Scientist: The binder, an antibody Fv, covers a surface of helices and neighbouring loops on the bacterial peptidase M15.

The target is: MTMMLSPHFSLAEFQVTNTGLPNVAGPTARSRMTALCHEVLEPLREDLGQPVHVTSGYRSREVNEEVNGSKTSQHMAGEAADIAVDGAPARDIAAAIVRLGLPFDQVIWYDPERGGHVHVSYTSRWNPRRQVLHAPAAGGYTEGL

The starting binder is: VH: QVQLQESGAEVMKPGASVKISCKATGYISPVSETEWVKQRPGHGLEWIGEIIPKYGSTYYNEKFKGKATFTADTSSNTAYMQLSSLTSEDSAVYYCARHHNDNLYWGQGTTLTVSS VL: DIELTQSPATLSVTPGDSVSLSCRASQSVQEDLHWYQQKSHESPRLLIKYASESLSGIPSRFSGSGSGTDFTLSINSVETEDFGMYFCQQESGDAWTFGGGTKLEIK

Computed backbone of the complex, before any changes:
């Protein structure tokens, strides 16, 4: 039985981890994941006309450390998801988020050599950065699409 | 500069229902959670649950399912908690709290007295 | 539910003393533990979030430490305005829970 955060996104898929470590979101993180789904992921899914796969959602502190995540990672706050869409390059997904004017805080699109996914976040804790970054195969980050 | 104003103290009879309001002044995002907390002497602080005003999405502490019901009106920036089938165990101070700017702002509390 | 046990129940001190308040969880809450102050006739106020993170507007004499099951709130050189109740609260489990509190009172 899967609790739904929004029509097409479940709590269970946001809590999936390959680390084997505990990864259960508390109430505040669950509410923030709900907002991310409603404000960003559902409109994106509707526009693309196909499923948006959450490959990493909520990260407990233990999970975040195991995957070498930032100590200030929005995944730990329930504000971020790594997503992919079958047959869509990461850049095209990021471009759709920007084109739709979705209220993101950060978007990072990764070259295939670095996973080929998109990291997207939403926050109500502060005024959003509306930051778009590229993670190129060579490493590091650059601004923009 | 964010302030939360709760509705005034209530004296109620057993079996009645009551609705407590929590109005925010100043800007708070309608997707920020509103928390509800009960405080009784000898029982400390108890989390009742939360609501996201924009979506009406609610998460209840299991202890309060069937007792508490949350609603919100984003146009008036007001959250509500209804308590049903009141008993003396419901006599307490009830707080609302809202997340804003990585902090948590609290209402002044609403005292509920349930007596026959 | 995750039970939080605070000790001592009451701590009597003179202004200028330094004190430590303990909070122990029945199971690991990692660092998802917060500290609140509640003065007489007032609402709770968040002091420390995520075990040790400071907040704007909270005096630097307040600090937090710990992870897992054992947590400490430290007040360096207590001031007269610090007397009141202190609660820990966790948000790691399915529901928030609060400790029973420590009363900080003048000796």
């Amino acid at each position: 039985m899967t609790m739904m955060l929004s029509p097409h996104f479940s709590l269970a898929e946001f809590q999936v981890t390959n680390t084997g470590l505990p990864n259960v979101a508390g109430p505040t993180a669950r509410s923030r994941m709900t907002a991310l789904c409603h404000e960003v992921l559902e409109p994106l899914r509707e526009d693309l006309g196909q499923p948006v796969h959450v490959t990493s959602g909520y990260r407990s502190r233990e999970v975040n450390e195991e995957v070498n995540g930032s100590k200030t990672s929005q995944h730990m706050a329930g504000e971020a998801a790594d997503i992919a869409v079958d047959g869509a390059p990461a850049r095209d997904i990021a471009a759709a988020i920007v084109r739709l004017g979705l209220p993101f805080d950060q978007v990072i699109w990764y070259d295939p050599e670095r996973g080929g996914h998109v990291h997207v976040s939403y926050t109500s804790r502060w005024n959003p950065r509306r930051q778009v970054l590229h993670a190129p195969a060579a490493g590091g980050y650059t601004e923009g699409l | 500069q964010v302030q939360l104003q709760e509705s005034g103290a209530e004296v109620m009879k057993p079996g009645a229902s009551v609705k407590i309001s929590c109005k925010a002044t100043g800007y708070i995002s309608p997707v920020s959670e509103t928390e509800w907390v009960k405080q009784r002497p000898g029982h400390g602080l108890e989390w009742i649950g939360e609501i996201i005003p924009k979506y009406g999405s609610t998460y209840y502490n299991e202890k309060f399912k069937g007792k508490a019901t949350f609603t919100a009106d984003t146009s008036s920036n007001t959250a509500y908690m209804q308590l049903s089938s009141l008993t003396s165990e419901d006599s307490a101070v009830y707080y609302c709290a809202r997340h804003h700017n990585d902090n948590l702002y609290w209402g002044q509390g609403t005292t509920l007295t349930v007596s026959s | 539910d995750i039970e939080l046990t605070q000790s001592p129940a009451t701590l009597s001190v003179t202004p200028g003393d330094s004190v430590s308040l303990s909070c122990r969880a029945s199971q690991s809450v990692q660092e998802d533990l917060h500290w609140y102050q509640q003065k007489s006739h007032e609402s709770p106020r968040l002091l420390i979030k995520y075990a040790s993170e400071s907040l704007s507007g909270i005096p630097s004499r307040f600090s937090g430490s710990g992870s897992g099951t054992d947590f400490t709130l430290s007040i360096n050189s207590v001031e007269t305005e610090d007397f009141g109740m202190y609660f820990c609260q966790q948000e790691s489990g399915d529901a928030w829970t609060f400790g029973g509190g420590t009363k900080l009172e003048i000796k």

How should I read the replacements?

Colleague: Numbering is sequential along each chain, without an antibody scheme. Structures and outcomes are all computed, with no experimental confirmation. Each mutant is compared with the baseline, the best design so far.

Scientist: What does light-chain Q30L/E91D do to binding?

Colleague: The predicted effect is positive, so it becomes the baseline. In CDR-L1, Leu30 gives up glutamine's backbone hydrogen bonds to target Arg61 and Glu62. In CDR-L3, the shorter Asp91 keeps a hydrogen bond to target Thr28, adds backbone bonding and packs against it. That closer fit may outweigh the loss.

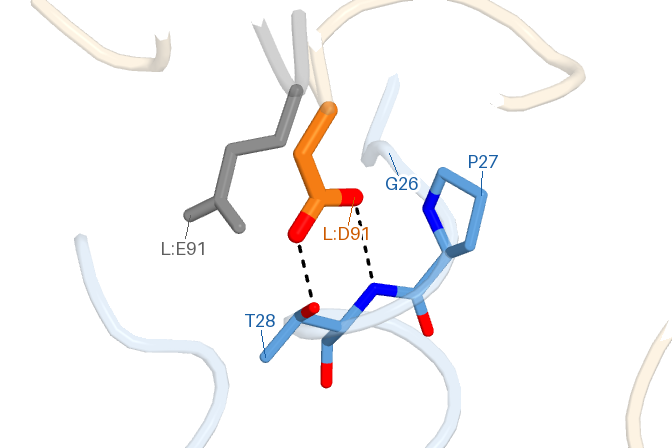
Light-chain E91D by target Gly26, Pro27 and Thr28, with the old side chain gray, the new orange and the target blue. Throughout, dashed lines are the polar contacts of just the one model drawn; the description keeps to bonds found in a majority of the models.

Scientist: Does heavy-chain I52S with light-chain W96F gain or lose affinity?

Colleague: It loses much predicted affinity. Heavy-chain Ile52 in CDR-H2 rests against target Ser31 and Thr34, and light-chain Trp96 against target Pro27. The mutant has no reliable pose, but smaller side chains plausibly leave these spots underfilled.

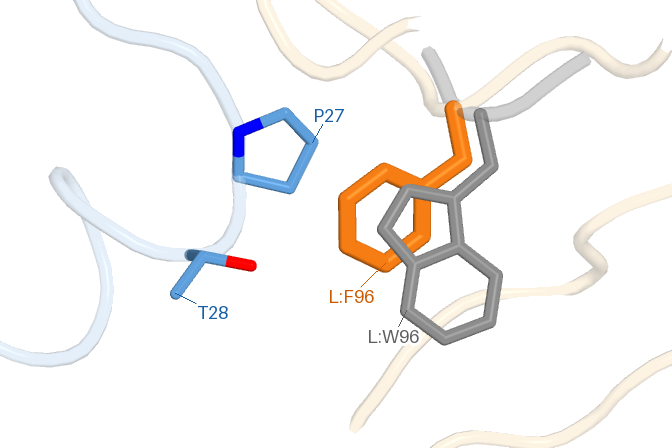
Light-chain W96F beside target Pro27 and Thr28.

Scientist: Would heavy-chain Y55S/D102N make binding worse or better?

Colleague: Far worse, as modelled. Tyr55 lies along target Thr34, Ala35 and His38 and hydrogen-bonds to Glu39, while Asp102 in CDR-H3 touches target Arg125. The new placement is uncertain, though serine lacks the ring's breadth and reach.

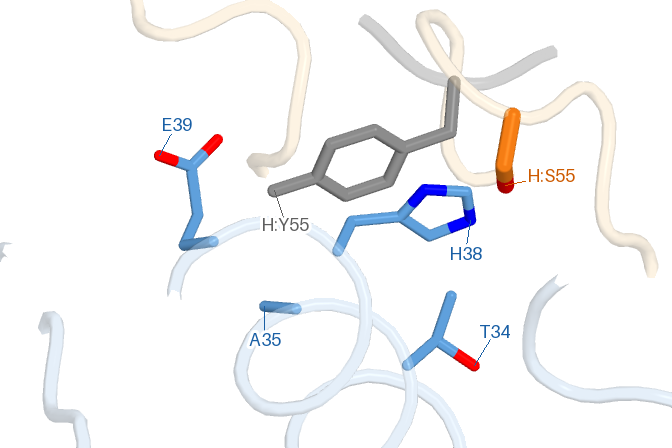
Heavy-chain Y55S beside target Thr34, Ala35, His38 and Glu39.

Scientist: Does light-chain D91T/G93L give the target a stronger partner?

Colleague: No, a much weaker one is predicted, with no trustworthy pose. Threonine may not reproduce Asp91's bonds to target Thr28, and leucine may crowd the place where Gly93 skims target Ala25 to Pro27.

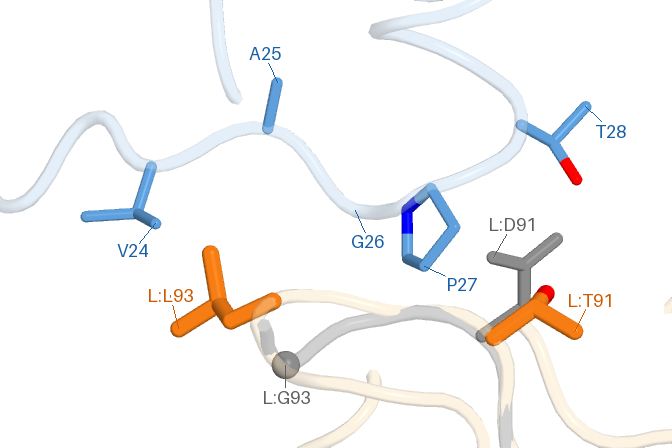
Light-chain D91T/G93L overlaid beside target Val24 to Thr28.

Scientist: Might heavy-chain I52L with light-chain D32K bind more poorly?

Colleague: No, it should bind better, and both replacements enter the baseline. Heavy-chain Leu52 preserves the packing on target Ser31 and Thr34. Light-chain Asp32 has no stable contact, whereas the longer lysine hydrogen-bonds to target Tyr58. That may explain the gain, though neither replacement appears alone.

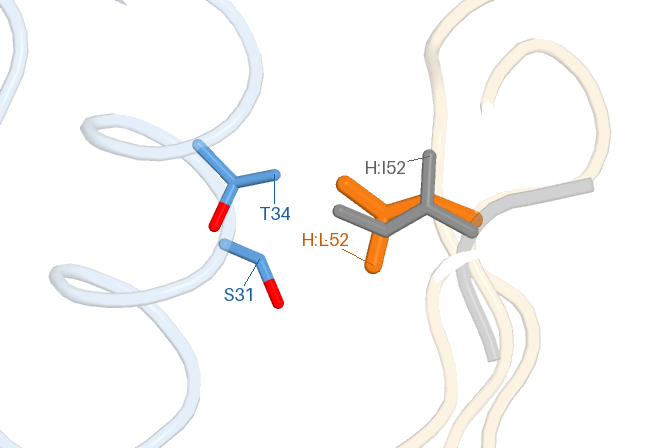
Heavy-chain I52L beside target Ser31 and Thr34.

Scientist: Does heavy-chain E50Y with light-chain D91A favour binding or disfavour it?

Colleague: It strongly disfavours predicted binding. Heavy-chain Glu50 forms a salt bridge with target Arg30 and a hydrogen bond with Ser31. Tyrosine packs on target Pro27 and Ser31 and bonds to the latter's backbone, but carries no charge. Light-chain Ala91 lets go of target Thr28. New polar contacts elsewhere apparently cannot compensate.

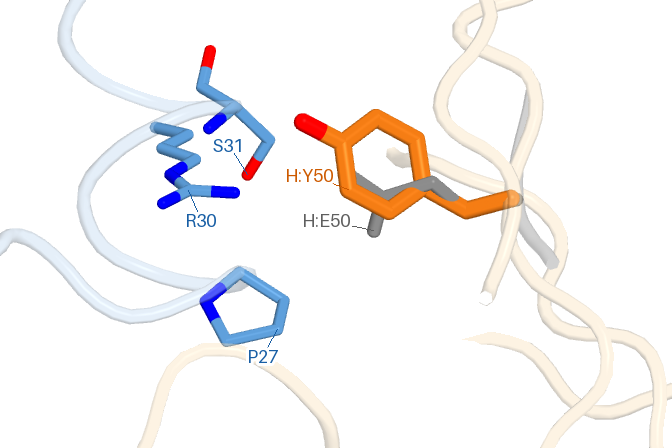
Heavy-chain E50Y beside target Pro27, Arg30 and Ser31.

Scientist: What is the effect of heavy-chain E50V with light-chain G93P?

Colleague: Sharply negative, in the prediction. Heavy-chain Val50 cannot make glutamate's polar contacts with target Arg30 and Ser31, and light-chain Pro93 loses glycine's faint touch on target Ala25 to Pro27. The binder shifts, perhaps through lost anchoring or a stiffer loop.

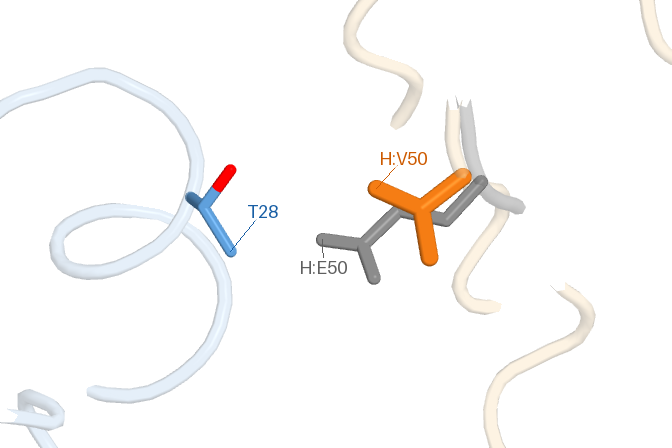
Heavy-chain E50V in an overlay with target Thr28.

Scientist: Is affinity gained or lost with heavy-chain L52S and light-chain G93T?

Colleague: The computed loss is large, and the pose is unresolved. Serine removes the hydrophobic bulk that heavy-chain Leu52 sets against target Ser31 and Thr34. Threonine adds a branched side chain where light-chain Gly93 passes close to the target. Either could be responsible.

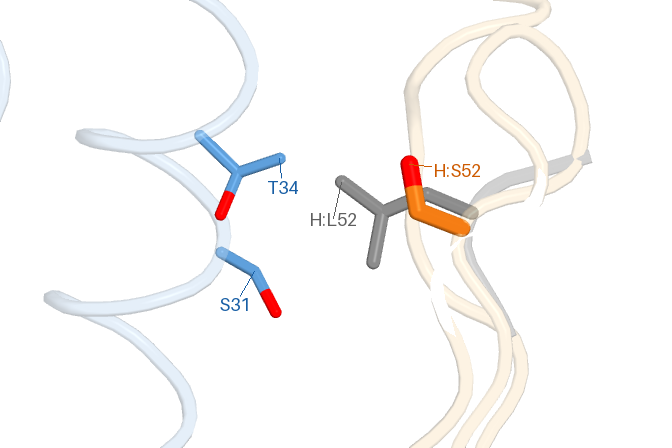
Heavy-chain L52S overlaid beside target Ser31 and Thr34.

Scientist: Would heavy-chain K54L with light-chain E31N bind worse or better?

Colleague: Much worse, by prediction. The baseline has salt bridges from heavy-chain Lys54 to target Glu39 and from light-chain Glu31 to target Arg61. No dependable pose emerges, but neutral replacements cannot form those bridges, suggesting that charge pairing matters.

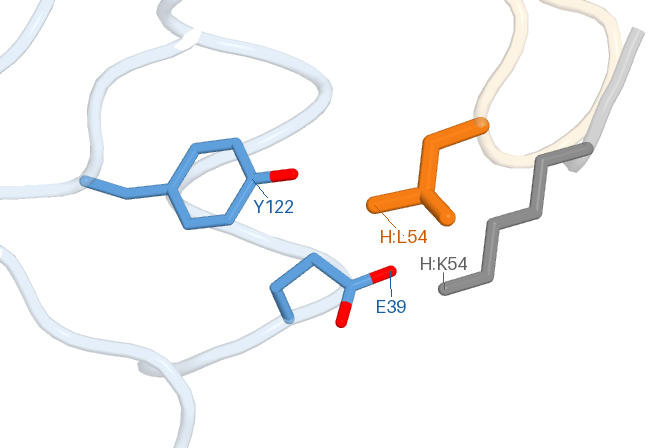
Heavy-chain K54L beside target Glu39 and Tyr122.

Scientist: Does heavy-chain S29F with light-chain S92G make a stronger partner?

Colleague: Yes, a stronger one is predicted, and it becomes the baseline. Heavy-chain Ser29 in CDR-H1 grazes target Ser124, while phenylalanine finds no lasting contact. Light-chain Ser92 brushes target Val24 to Gly26, and glycine only Val24. Elsewhere, heavy-chain His99 gains packing on target Thr28, while heavy-chain Val31 and Asp102 leave target Tyr122 and Arg125. These contacts don't readily explain the gain.

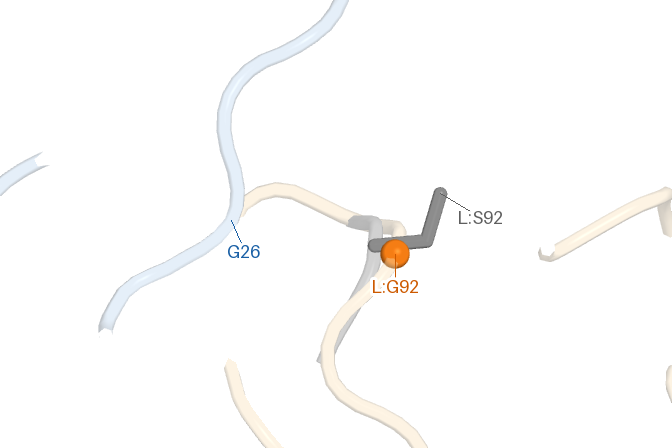
Light-chain S92G beside target Gly26.

Scientist: Should I expect poorer binding from heavy-chain Y55K/D102N?

Colleague: Yes, far poorer binding is expected, with no settled pose. Lysine could in principle pair with target Glu39, but lacks Tyr55's flat ring for covering target Ala35 and His38. Asparagine also removes the charge of Asp102, which now bridges to target Arg32.

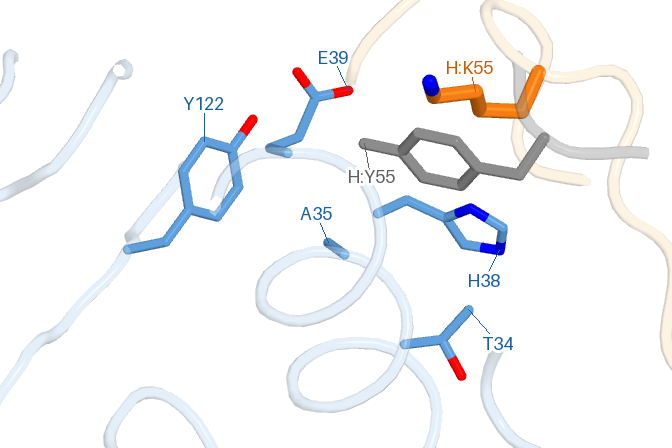
Heavy-chain Y55K beside target Thr34, Ala35, His38, Glu39 and Tyr122.

Scientist: Does heavy-chain E33Q with light-chain W96L favour binding?

Colleague: It heavily disfavours it in the model. Heavy-chain Gln33 keeps glutamate's packing on target Ser31 and adds a bond to Pro27's backbone. However, light-chain Leu96 and heavy-chain Trp47 both lose target Pro27, and hydrogen bonds to target Ser31 and Thr34 disappear. Tryptophan's broad ring may support this whole cluster.

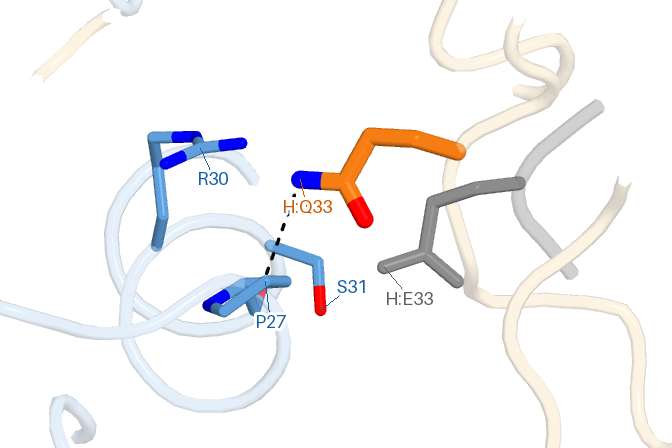
Heavy-chain E33Q in an overlay with target Pro27, Arg30 and Ser31.

Scientist: How does heavy-chain L52T/Y55V affect binding?

Colleague: Very negatively, as computed. Thr52 loses leucine's packing on target Ser31 and only grazes Met3, Leu5 and Thr34. Val55 abandons tyrosine's helical site for target Met4, Ser6 and Pro7. The binder moves, breaking heavy-chain Lys54's bridge to target Glu39. Short side chains seem unable to hold this helix.

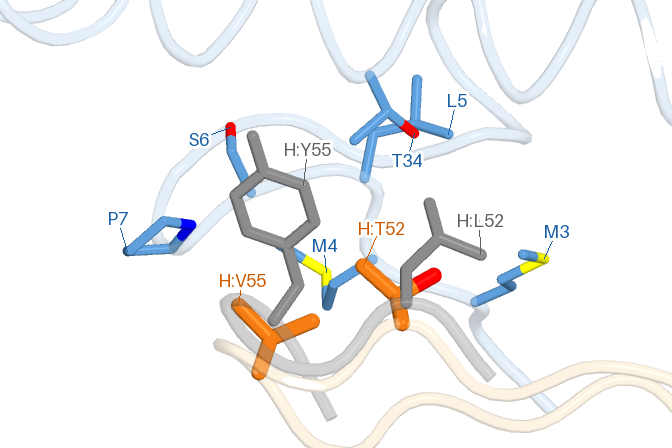
Heavy-chain L52T/Y55V in an overlay with target Met3 to Pro7 and Thr34.

Scientist: Does heavy-chain Y55L with light-chain W96Y gain or lose affinity?

Colleague: It loses predicted affinity. Light-chain Tyr96 retains packing on target Pro27 and adds a hydrogen bond to Thr28. But heavy-chain Leu55 moves from the helix to target Met4, Ser6 and Pro7, and the Glu39 salt bridge breaks as the binder shifts. Hydrophobicity alone seems insufficient to replace heavy-chain Tyr55.

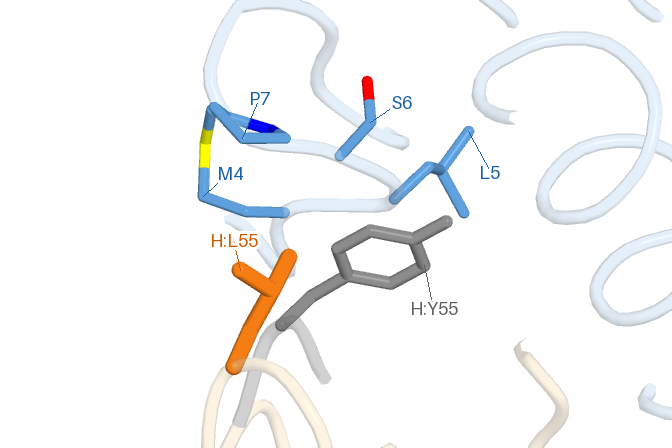
Heavy-chain Y55L in an overlay with target Met4 to Pro7.

Scientist: Would heavy-chain H100L with light-chain D94E be worse or better?

Colleague: Worse, according to the prediction. Heavy-chain Leu100 loses histidine's slight touch on target Ser124, while light-chain Glu94 keeps aspartate's backbone-mediated bond to target Arg30. Heavy-chain His99 leaves target Thr28, but contacts form elsewhere, so the cause is unclear.

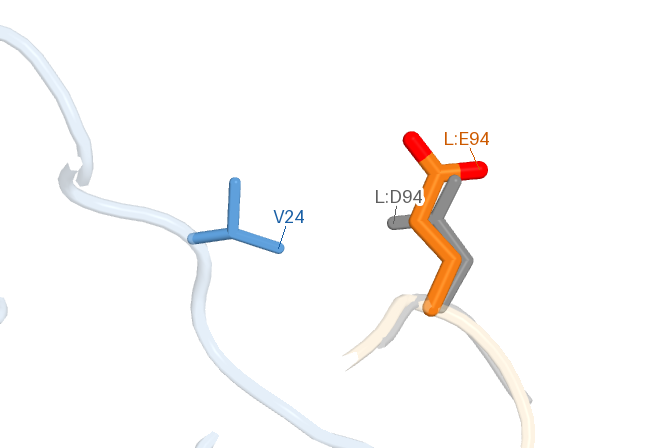
Light-chain D94E beside target Val24.

Scientist: Which design is best overall?

Colleague: The one carrying heavy-chain S29F/I52L and light-chain Q30L/D32K/E91D/S92G. It is predicted to bind far better than the start, with a confidently modelled interface.

Its sequence is: VH: QVQLQESGAEVMKPGASVKISCKATGYIFPVSETEWVKQRPGHGLEWIGEILPKYGSTYYNEKFKGKATFTADTSSNTAYMQLSSLTSEDSAVYYCARHHNDNLYWGQGTTLTVSS VL: DIELTQSPATLSVTPGDSVSLSCRASQSVLEKLHWYQQKSHESPRLLIKYASESLSGIPSRFSGSGSGTDFTLSINSVETEDFGMYFCQQDGGDAWTFGGGTKLEIK

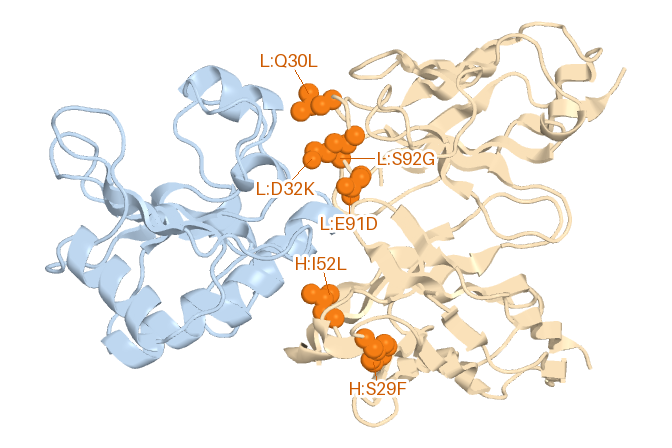
The final complex, with the target pale blue, the binder pale orange and side chains differing from the start as orange spheres.

Scientist: What does this target want from a binder?

Colleague: The predictions favour a close fit along the target helix from Pro27 to Glu39. That means light-chain Trp96 and heavy-chain Trp47 against Pro27, a short acid at light-chain 91 for Thr28, leucine or isoleucine at heavy-chain 52 for Ser31 and Thr34, and heavy-chain Tyr55 across Ala35, His38 and Glu39.

They also favour complementary charges: heavy-chain Glu50, Asp102 and Lys54 facing target Arg30, Arg32 and Glu39, respectively, and light-chain Glu31 facing target Arg61. Light-chain Lys32 adds a hydrogen bond to target Tyr58.

Because replacements come in pairs, individual roles remain inferences. Still, the predictions argue against shrinking the packing residues, neutralising the salt bridges or replacing light-chain Gly93 with anything bulky.